The target is an acetyltransferase (GNAT) family protein from Bacillus.

Target sequence: MKVEARPYIGSLDESFLFDNYLSFRWDEVSAFSWSLEEKTTFLQMQFHLKQRSYQQQFPNLETFILTVDSEKVGHYMVAKTSSEIRLVDLFIIPAYRSKGIGSFVMKKLMKKAKENSQTMTLSVFYQNNQARKLYEKLGFVLEKEEVPYIKMRWNPFIGSIR

Starting binder sequence: NKKEKAFEEEVKDLENFIKILEKSDSEEAQEMAKWLKEALKELKESFKENGDFLDVIKKILKKLREW

Structure prediction before any mutation:
Amino acid sequence: MKVEARPYIGSLDESFLFDNYLSFRWDEVSAFSWSLEEKTTFLQMQFHLKQRSYQQQFPNLETFILTVDSEKVGHYMVAKTSSEIRLVDLFIIPAYRSKGIGSFVMKKLMKKAKENSQTMTLSVFYQNNQARKLYEKLGFVLEKEEVPYIKMRWNPFIGSIR
Amino acid sequence: NKKEKAFEEEVKDLENFIKILEKSDSEEAQEMAKWLKEALKELKESFKENGDFLDVIKKILKKLREW
């Protein structure tokens, strides 16, 4: 299985990103006593708000489509400064989870951060204990709690000579 | 300019969604519409006073995630 990442192309990939957002959020809205159209419109509005907010918050935001054998299997978004790589978003479609794709992305970004003397940051929803445990296992530590999210950081030089 | 266009797009999207919520028979939708109307006022005030609205959008997204 060969995992590849390519740059996002808005006209070709926007619907895939929206589908990923729907998949990610659907269990959270399924309890609403709303029609399918109302639930979908609610998530579509939030998807657009989120996308525009990210572009304002992260002017150098880069979005990548993950593929396996040319099939779209996920996406991730990163924003870089001189001191850090921020993983803004990471999503793998359910059928391709637990196949090392997330690990591939994380290890690629962590290697790049180390090479450039950067730390790496991310935020995770506070109830997502599986992701928190995974990031802790990779060496991320809690930096800040901003309900409903927890910010975590990885420093490749912990224990380095000062 | 770019900030004014972005602001107008946010206002348009929020107003359109509020309109959809107001047509719903759901009490939850009516409550959300009411909250979003107040948030929209805050958005407009923030832009008018500071030329910025990002903090208000982040507040809206956090609230809706917790809804």

Every structure and every effect on binding we discuss is a computed prediction, not a measurement.

## Variant 1: positions 17, 28 and 61

The predicted consequence of Phe17Tyr + Glu28Met + Leu61Asn is greatly weakened binding. In the starting binder, Phe17 rests against target Thr41, Phe42 and Met45, and Leu61 against target Gln46, Leu49 and Lys50. Now the binder docks differently: Tyr17 meets target Leu49, Arg52 and Ser53, while Asn61 hydrogen-bonds to the target backbone at Thr41 and Met45. Binder position 28 loses its faint contacts. Making hydrophobic interface residues more polar may be the cause, but we cannot separate the mutations. The starting design remains our parent sequence.

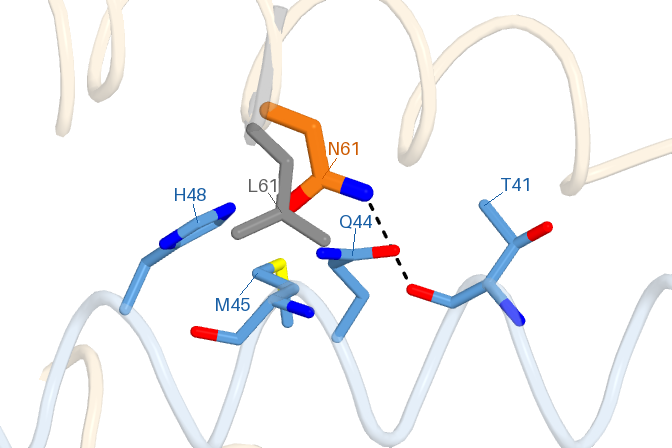
Leu61Asn, with the old binder overlaid on the new pose, shows the old side chain in gray, the new in orange, and target Thr41, Gln44, Met45 and His48 in blue. Dashes in these pictures mark polar contacts in a single prediction; the text goes by what most predictions agree on, which may be fewer bonds.

## Variant 2: position 14

We build the Leu14Phe variant from the parent sequence, and it is predicted to be the weaker binder. Leu14, in the binder's first helix, only grazes target Met45 and Leu49, whereas phenylalanine presses against Leu49. New contacts also appear nearby, including a salt bridge from binder Glu9 to target Arg52. These gains do not explain the loss; perhaps the ring fits awkwardly. We keep leucine.

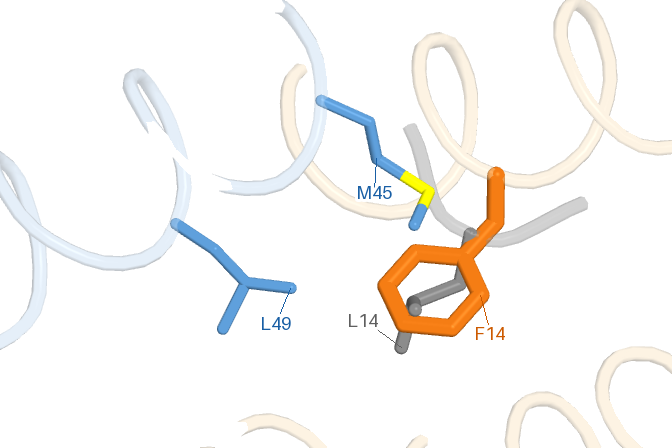
Leu14Phe is shown beside target Met45 and Leu49.

## Variant 3: position 61

Leu61Phe leaves us with a much weaker predicted binder. In the binder's third helix, the ring keeps leucine's contacts with target Leu49 and Lys50 but gives up Gln46. A turn away, binder Arg65 loses target Phe125 and its hydrogen bond to Tyr149. Hydrophobicity alone seems insufficient here, and leucine's shape may help seat the helix. The mutation is dropped.

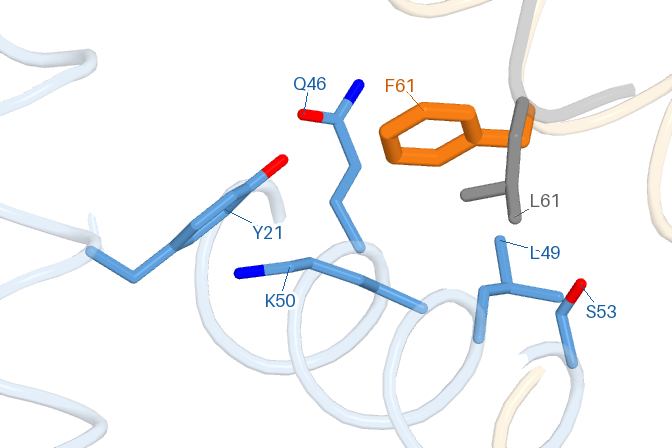
Leu61Phe is shown among target Gln46, Leu49, Lys50 and Ser53.

## Variant 4: position 66

Our note on Glu66Lys is that it makes the binder bind better in the prediction. Near the end of the third helix, glutamate touches target Pro148, while lysine reaches both Val147 and Pro148. Binder Leu64 also picks up target Met45. Lysine's longer hydrocarbon stem plausibly suits this nonpolar stretch of loop, though the charge reversal may contribute. This variant becomes the parent sequence.

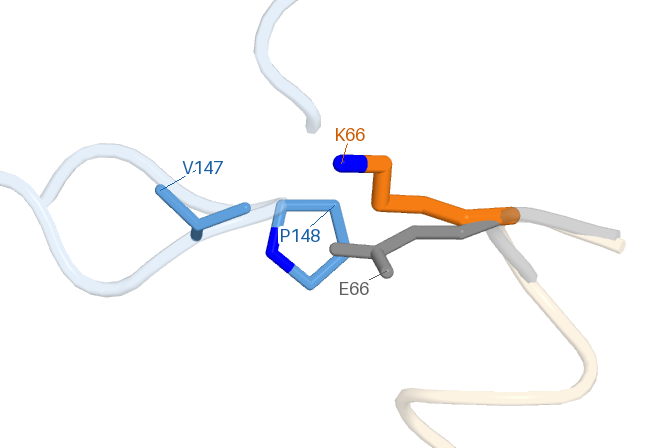
Glu66Lys is shown next to target Val147 and Pro148.

## Variant 5: position 65

If the binder acquires Arg65Trp, the complex is expected to be less stable. Binder Arg65 lies against target Arg25, Phe125 and Pro148. Despite the like charge of Arg25, it forms a salt bridge with target Glu28 and a hydrogen bond with Tyr149. Tryptophan leans on target Phe24 and Arg25, with a backbone hydrogen bond to the latter, but that apparently cannot replace arginine's polar partners. Arginine stays.

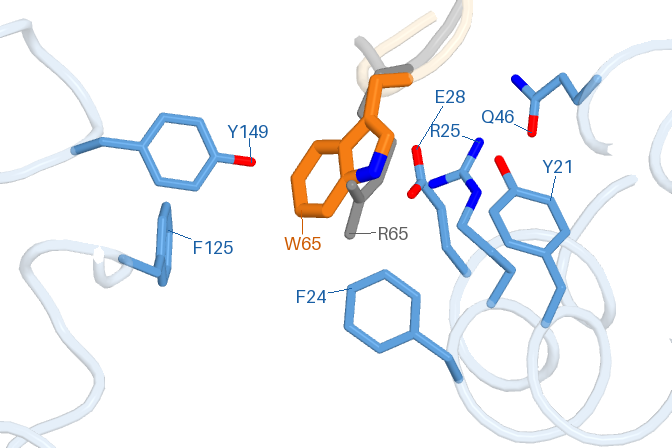
Arg65Trp is shown with target Phe24, Arg25, Glu28, Phe125 and Tyr149.

## Variant 6: position 9

Glu9Gly appears strongly detrimental to predicted binding. Binder Glu9 merely brushes target Arg52, yet with glycine, which makes no lasting contact, the whole binder sits differently. So faint a contact hardly explains this. Glycine's flexibility may loosen the first helix, or the missing negative charge may matter. We leave the mutation behind.

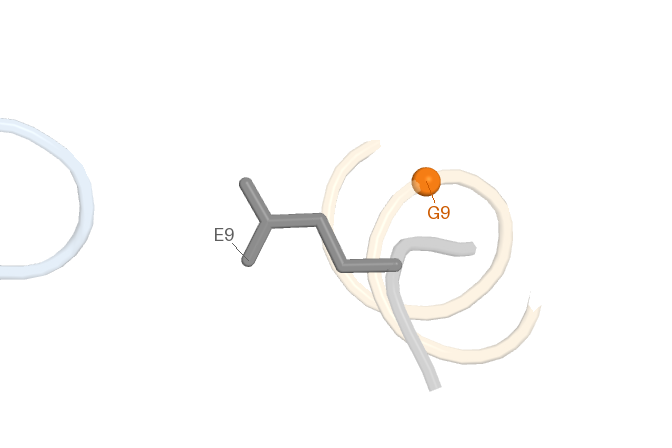
Glu9Gly is shown with the old binder overlaid on the new pose and no target residue near enough to draw.

## Variant 7: position 65

For Arg65Leu, the computed consequence is weakened binding. Leucine nestles against target Arg25 and Tyr149, but cannot make arginine's salt bridge to target Glu28 or its hydrogen bond to Tyr149. As with tryptophan, binder Leu61 also loses target Gln46. Relieving the repulsion from target Arg25 seems worth less than those interactions, and the parent sequence stands.

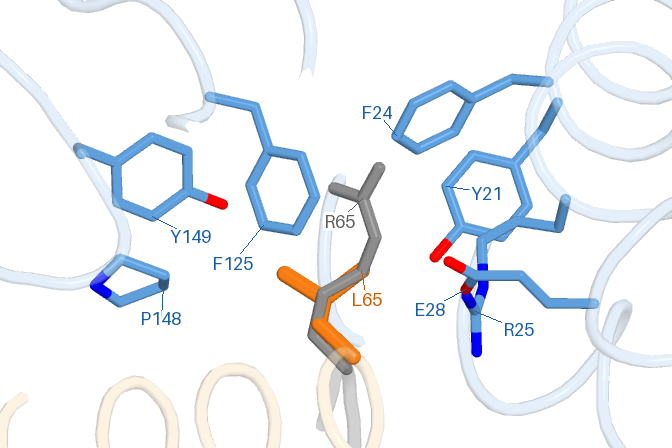
Arg65Leu is shown with target Arg25, Glu28, Phe125, Pro148 and Tyr149.

## Variant 8: position 9

Built from the parent sequence, the Glu9Asp variant is predicted to be neither appreciably stronger nor weaker. Both acids just skim target Arg52. Set beside glycine, this suggests that exact length matters little here, while having a side chain, or a negative charge, matters more. Glutamate is retained.

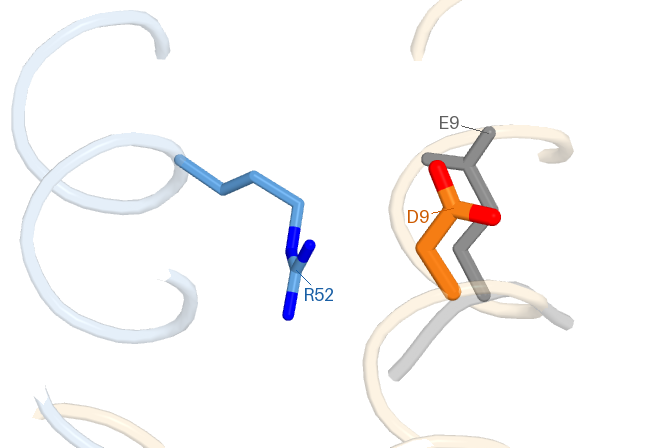
Glu9Asp is shown near target Arg52.

## Variant 9: positions 24, 62 and 65

Ser24Arg + Lys62Tyr + Arg65Tyr leaves the binder much weaker in the model. In a binder loop, Ser24 hydrogen-bonds to target Glu38; arginine makes that a salt bridge and also reaches target Ser33 and Trp34, while binder Ala29 loses Trp34. Binder position 62 keeps target Pro148. Tyr65 settles against target Phe24 and Arg25 without arginine's links to Glu28 and Tyr149. The single mutations make position 65 a likely contributor, though we cannot assign the rest. None is kept.

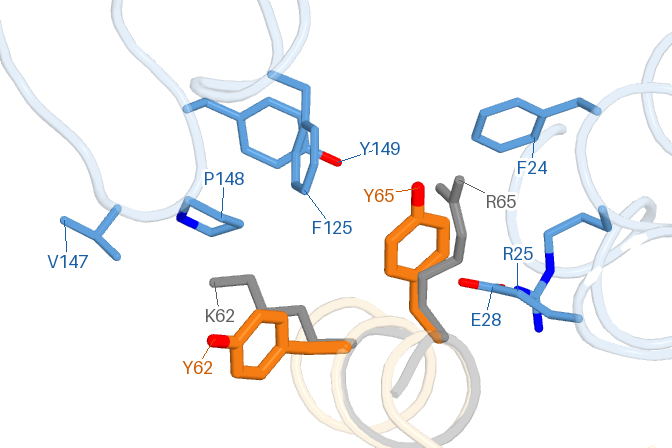
Arg65Tyr and Lys62Tyr are shown with target Phe24, Arg25, Glu28, Pro148 and Tyr149.

## Variant 10: positions 32, 54 and 64

Our note on Met32Ile + Leu54Gln + Leu64Tyr is that it makes predicted binding much worse. Met32, in the binder's second helix, covers target Trp34 and Phe42, whereas isoleucine scarcely reaches Trp34. Binder Leu21 and Ala29 lose that tryptophan too. Binder Gln54 hydrogen-bonds to target Ser53 but lacks leucine's contact with Gln57, and Tyr64 trades target Met45 and Gln46 for Phe32. Uncovering the tryptophan is a plausible cost, but no mutation is isolated. We discard the set.

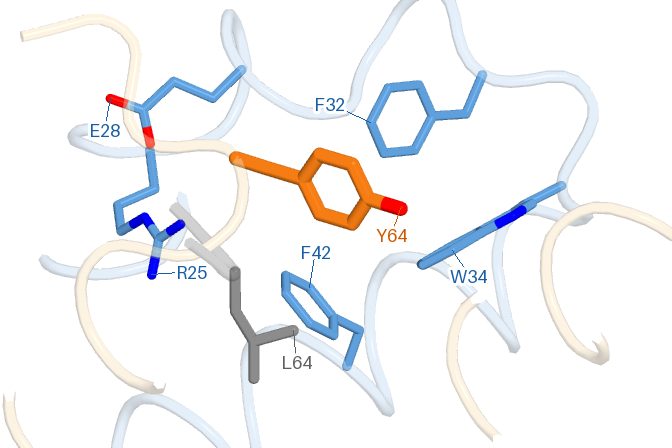
Leu64Tyr is shown with target Phe32, Trp34 and Phe42, the old binder overlaid on the new pose.

## Variant 11: position 58

Should the binder acquire Lys58Pro, the modelled complex becomes far less stable. Binder Lys58 lies along target Gln57, while proline only grazes target Ser53. One turn earlier, binder Leu54 loses both of those residues. Proline lacks the backbone hydrogen that a helix needs for bonding, so it probably distorts the third helix. It is not carried forward.

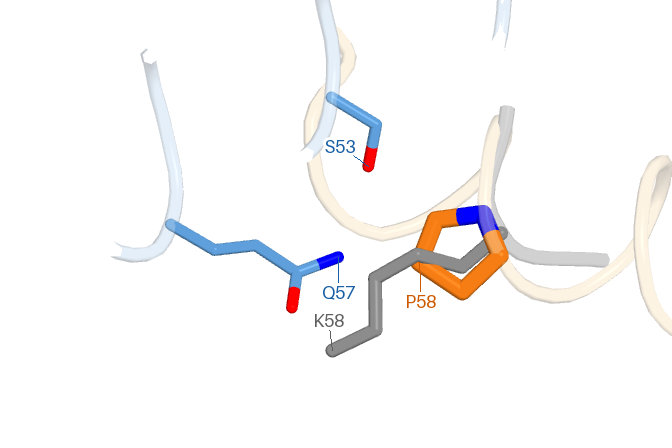
Lys58Pro is shown beside target Ser53 and Gln57.

## Variant 12: position 10

Glu10Arg appears detrimental to computed binding. Binder Glu10 forms a salt bridge with target Arg52. With arginine, the binder adopts another pose, and the new side chain pairs with target Glu38, touches Trp34 and hydrogen-bonds to the Ser33 backbone. A positive charge facing target Arg52 probably disfavors the original arrangement. The parent sequence is unchanged.

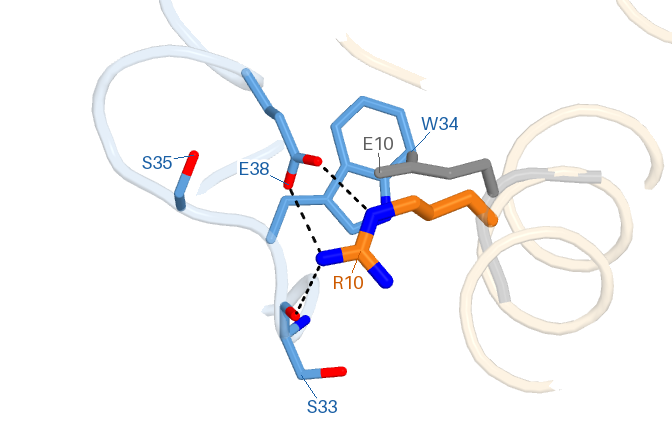
Glu10Arg is shown with target Ser33, Trp34 and Glu38, the old binder overlaid on the new pose.

## Variant 13: position 14

The predicted consequence of Leu14Ile is greatly strengthened binding. Where leucine only skims target Met45 and Leu49, isoleucine sits against Leu49, although binder Leu64 loses Met45. Phenylalanine reaches target Leu49 too and fares worse, so that contact alone cannot explain the gain. Isoleucine's compact, branched shape may fill the space without crowding it. This is our new parent sequence.

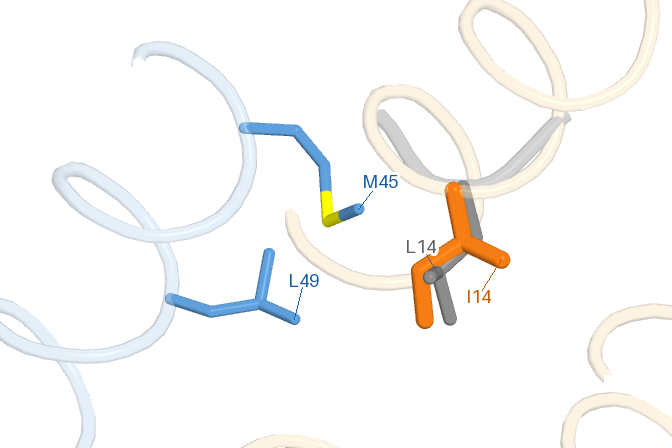
Leu14Ile is shown beside target Met45 and Leu49.

## Variant 14: position 64

We build Leu64Ser from that parent sequence, and it is by far the weaker predicted binder. Binder Leu64 contacts target Phe42 and Gln46. Serine keeps Phe42, adds target Phe32 and hydrogen-bonds to Arg25, but binder Ser26 and Ala29 both let go of target Trp34. A small polar group is probably a poor substitute for leucine beside an aromatic surface. Leucine stays.

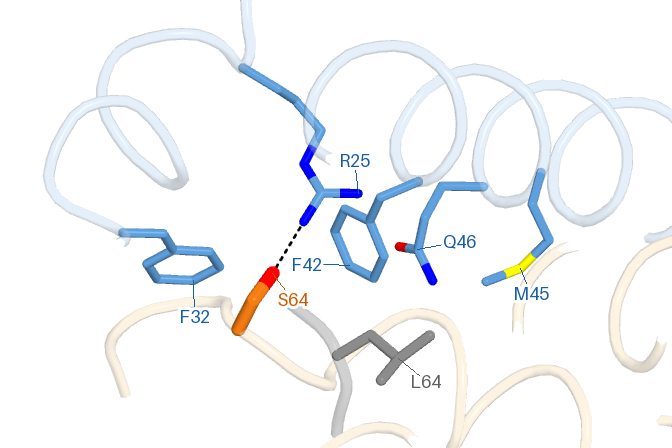
Leu64Ser is shown among target Arg25, Phe32, Phe42 and Gln46.

## Variant 15: positions 10, 33 and 58

Glu10Asp + Ala33Leu + Lys58Leu leaves us with a stronger predicted binder. Binder Asp10 preserves the salt bridge to target Arg52 and now touches Leu49. Binder Leu58 meets target Gln57 as lysine does, and Ile14 gains target Met45. Binder position 33 has no persistent target contact before or after, so any effect there may be internal. We cannot divide the credit, and all three mutations join the parent sequence.

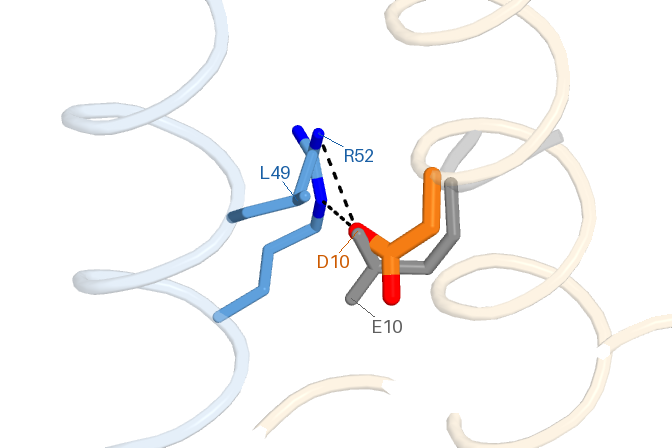
Glu10Asp is shown with target Leu49 and Arg52.

## Variant 16: position 13

Our note on Asp13Phe is that it makes little difference to predicted binding. Binder Asp13 forms a salt bridge with target Arg52, whereas phenylalanine lies across target Gln44, Met45 and His48. The new surface may offset the lost charge pair, or that pair may be dispensable while binder Asp10 engages the same arginine. We keep aspartate.

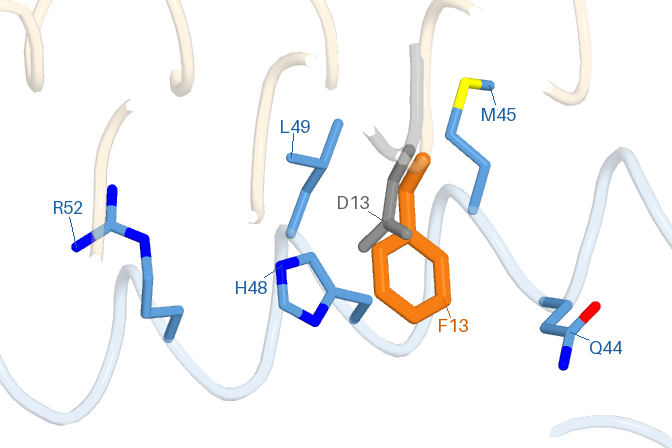
Asp13Phe is shown with target Gln44, Met45, His48 and Arg52.

## Variant 17: position 13

Assuming the binder acquires Asp13Asn, the complex is expected to be about as stable as before. The neutral amide gives up the salt bridge to target Arg52 and rests on target His48. With no large ring to compensate, this strengthens the inference that the charge is dispensable here. The parent sequence again stands.

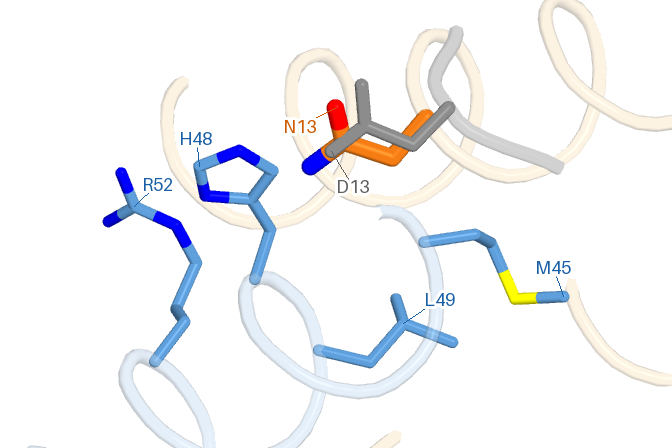
Asp13Asn is shown with target Met45, His48, Leu49 and Arg52.

## Variant 18: positions 13, 32 and 60

Asp13Ser + Met32Glu + Ile60Leu appears severely detrimental to predicted binding. Binder Ser13 exchanges target Arg52 for His48, as the tolerated asparagine does, and Leu60 firms up a marginal contact with target Leu49. Binder Glu32, however, loses methionine's contact with target Trp34 and hardly reaches Phe42. Binder Leu21 also loses target Trp34, and Ile14 loses target Leu49. A charge beside the aromatic patch is the likeliest culprit, though it is not tested alone. We keep none of these.

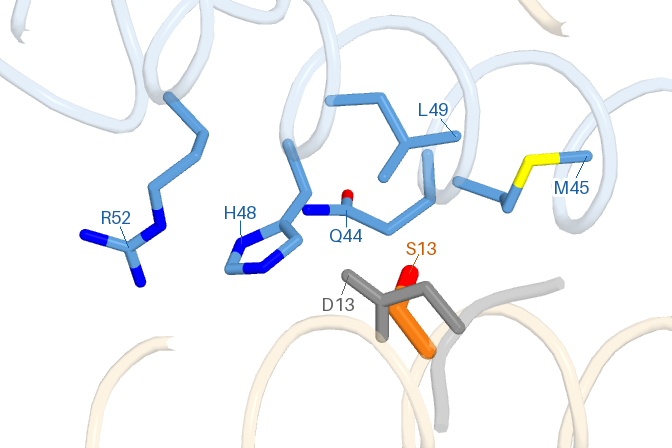
Asp13Ser is shown with target Gln44, Met45, His48 and Arg52.

## The resulting design

The best design overall is variant 15, carrying Glu10Asp + Leu14Ile + Ala33Leu + Lys58Leu + Glu66Lys. It is predicted to bind far better than the starting binder, and its modelled interface is a confident one.

Final binder sequence: NKKEKAFEEDVKDIENFIKILEKSDSEEAQEMLKWLKEALKELKESFKENGDFLDVILKILKKLRKW

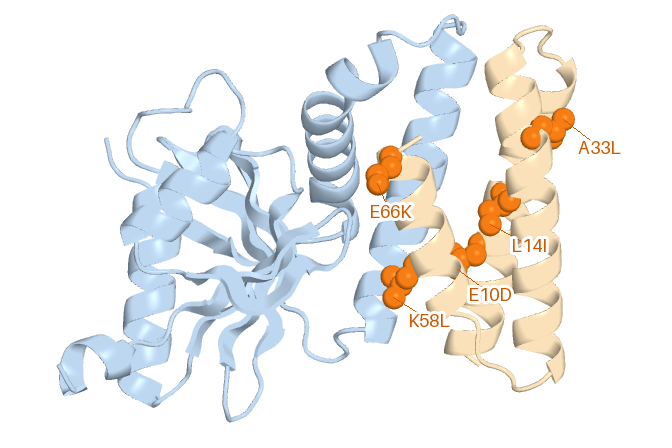
The whole final complex shows the target in pale blue, the binder in pale orange, and the side chains that differ from the start as orange spheres.

So what does this target want? The predictions favor a hydrophobic center of well-fitting side chains: binder Ile14 and Leu61 around target Leu49, with Phe17 and Leu64 against target Phe42. They also favor keeping target Trp34 covered by binder Leu21, Ala29 and Met32, although that evidence is indirect.

Around this center, they favor acids at binder positions 9 and 10 facing target Arg52, arginine at 65 reaching target Glu28 and Tyr149, and lysine at 66 beside target Pro148. Binder position 58 accommodates lysine or leucine, and position 13 accepts aspartate, asparagine or phenylalanine.

The predictions argue against phenylalanine at binder positions 14 and 61, serine at 64, a positive charge at 10, and replacing Arg65. They also warn against glycine at 9 and proline at 58, plausibly because even peripheral residues must support the helices that hold the interface in place.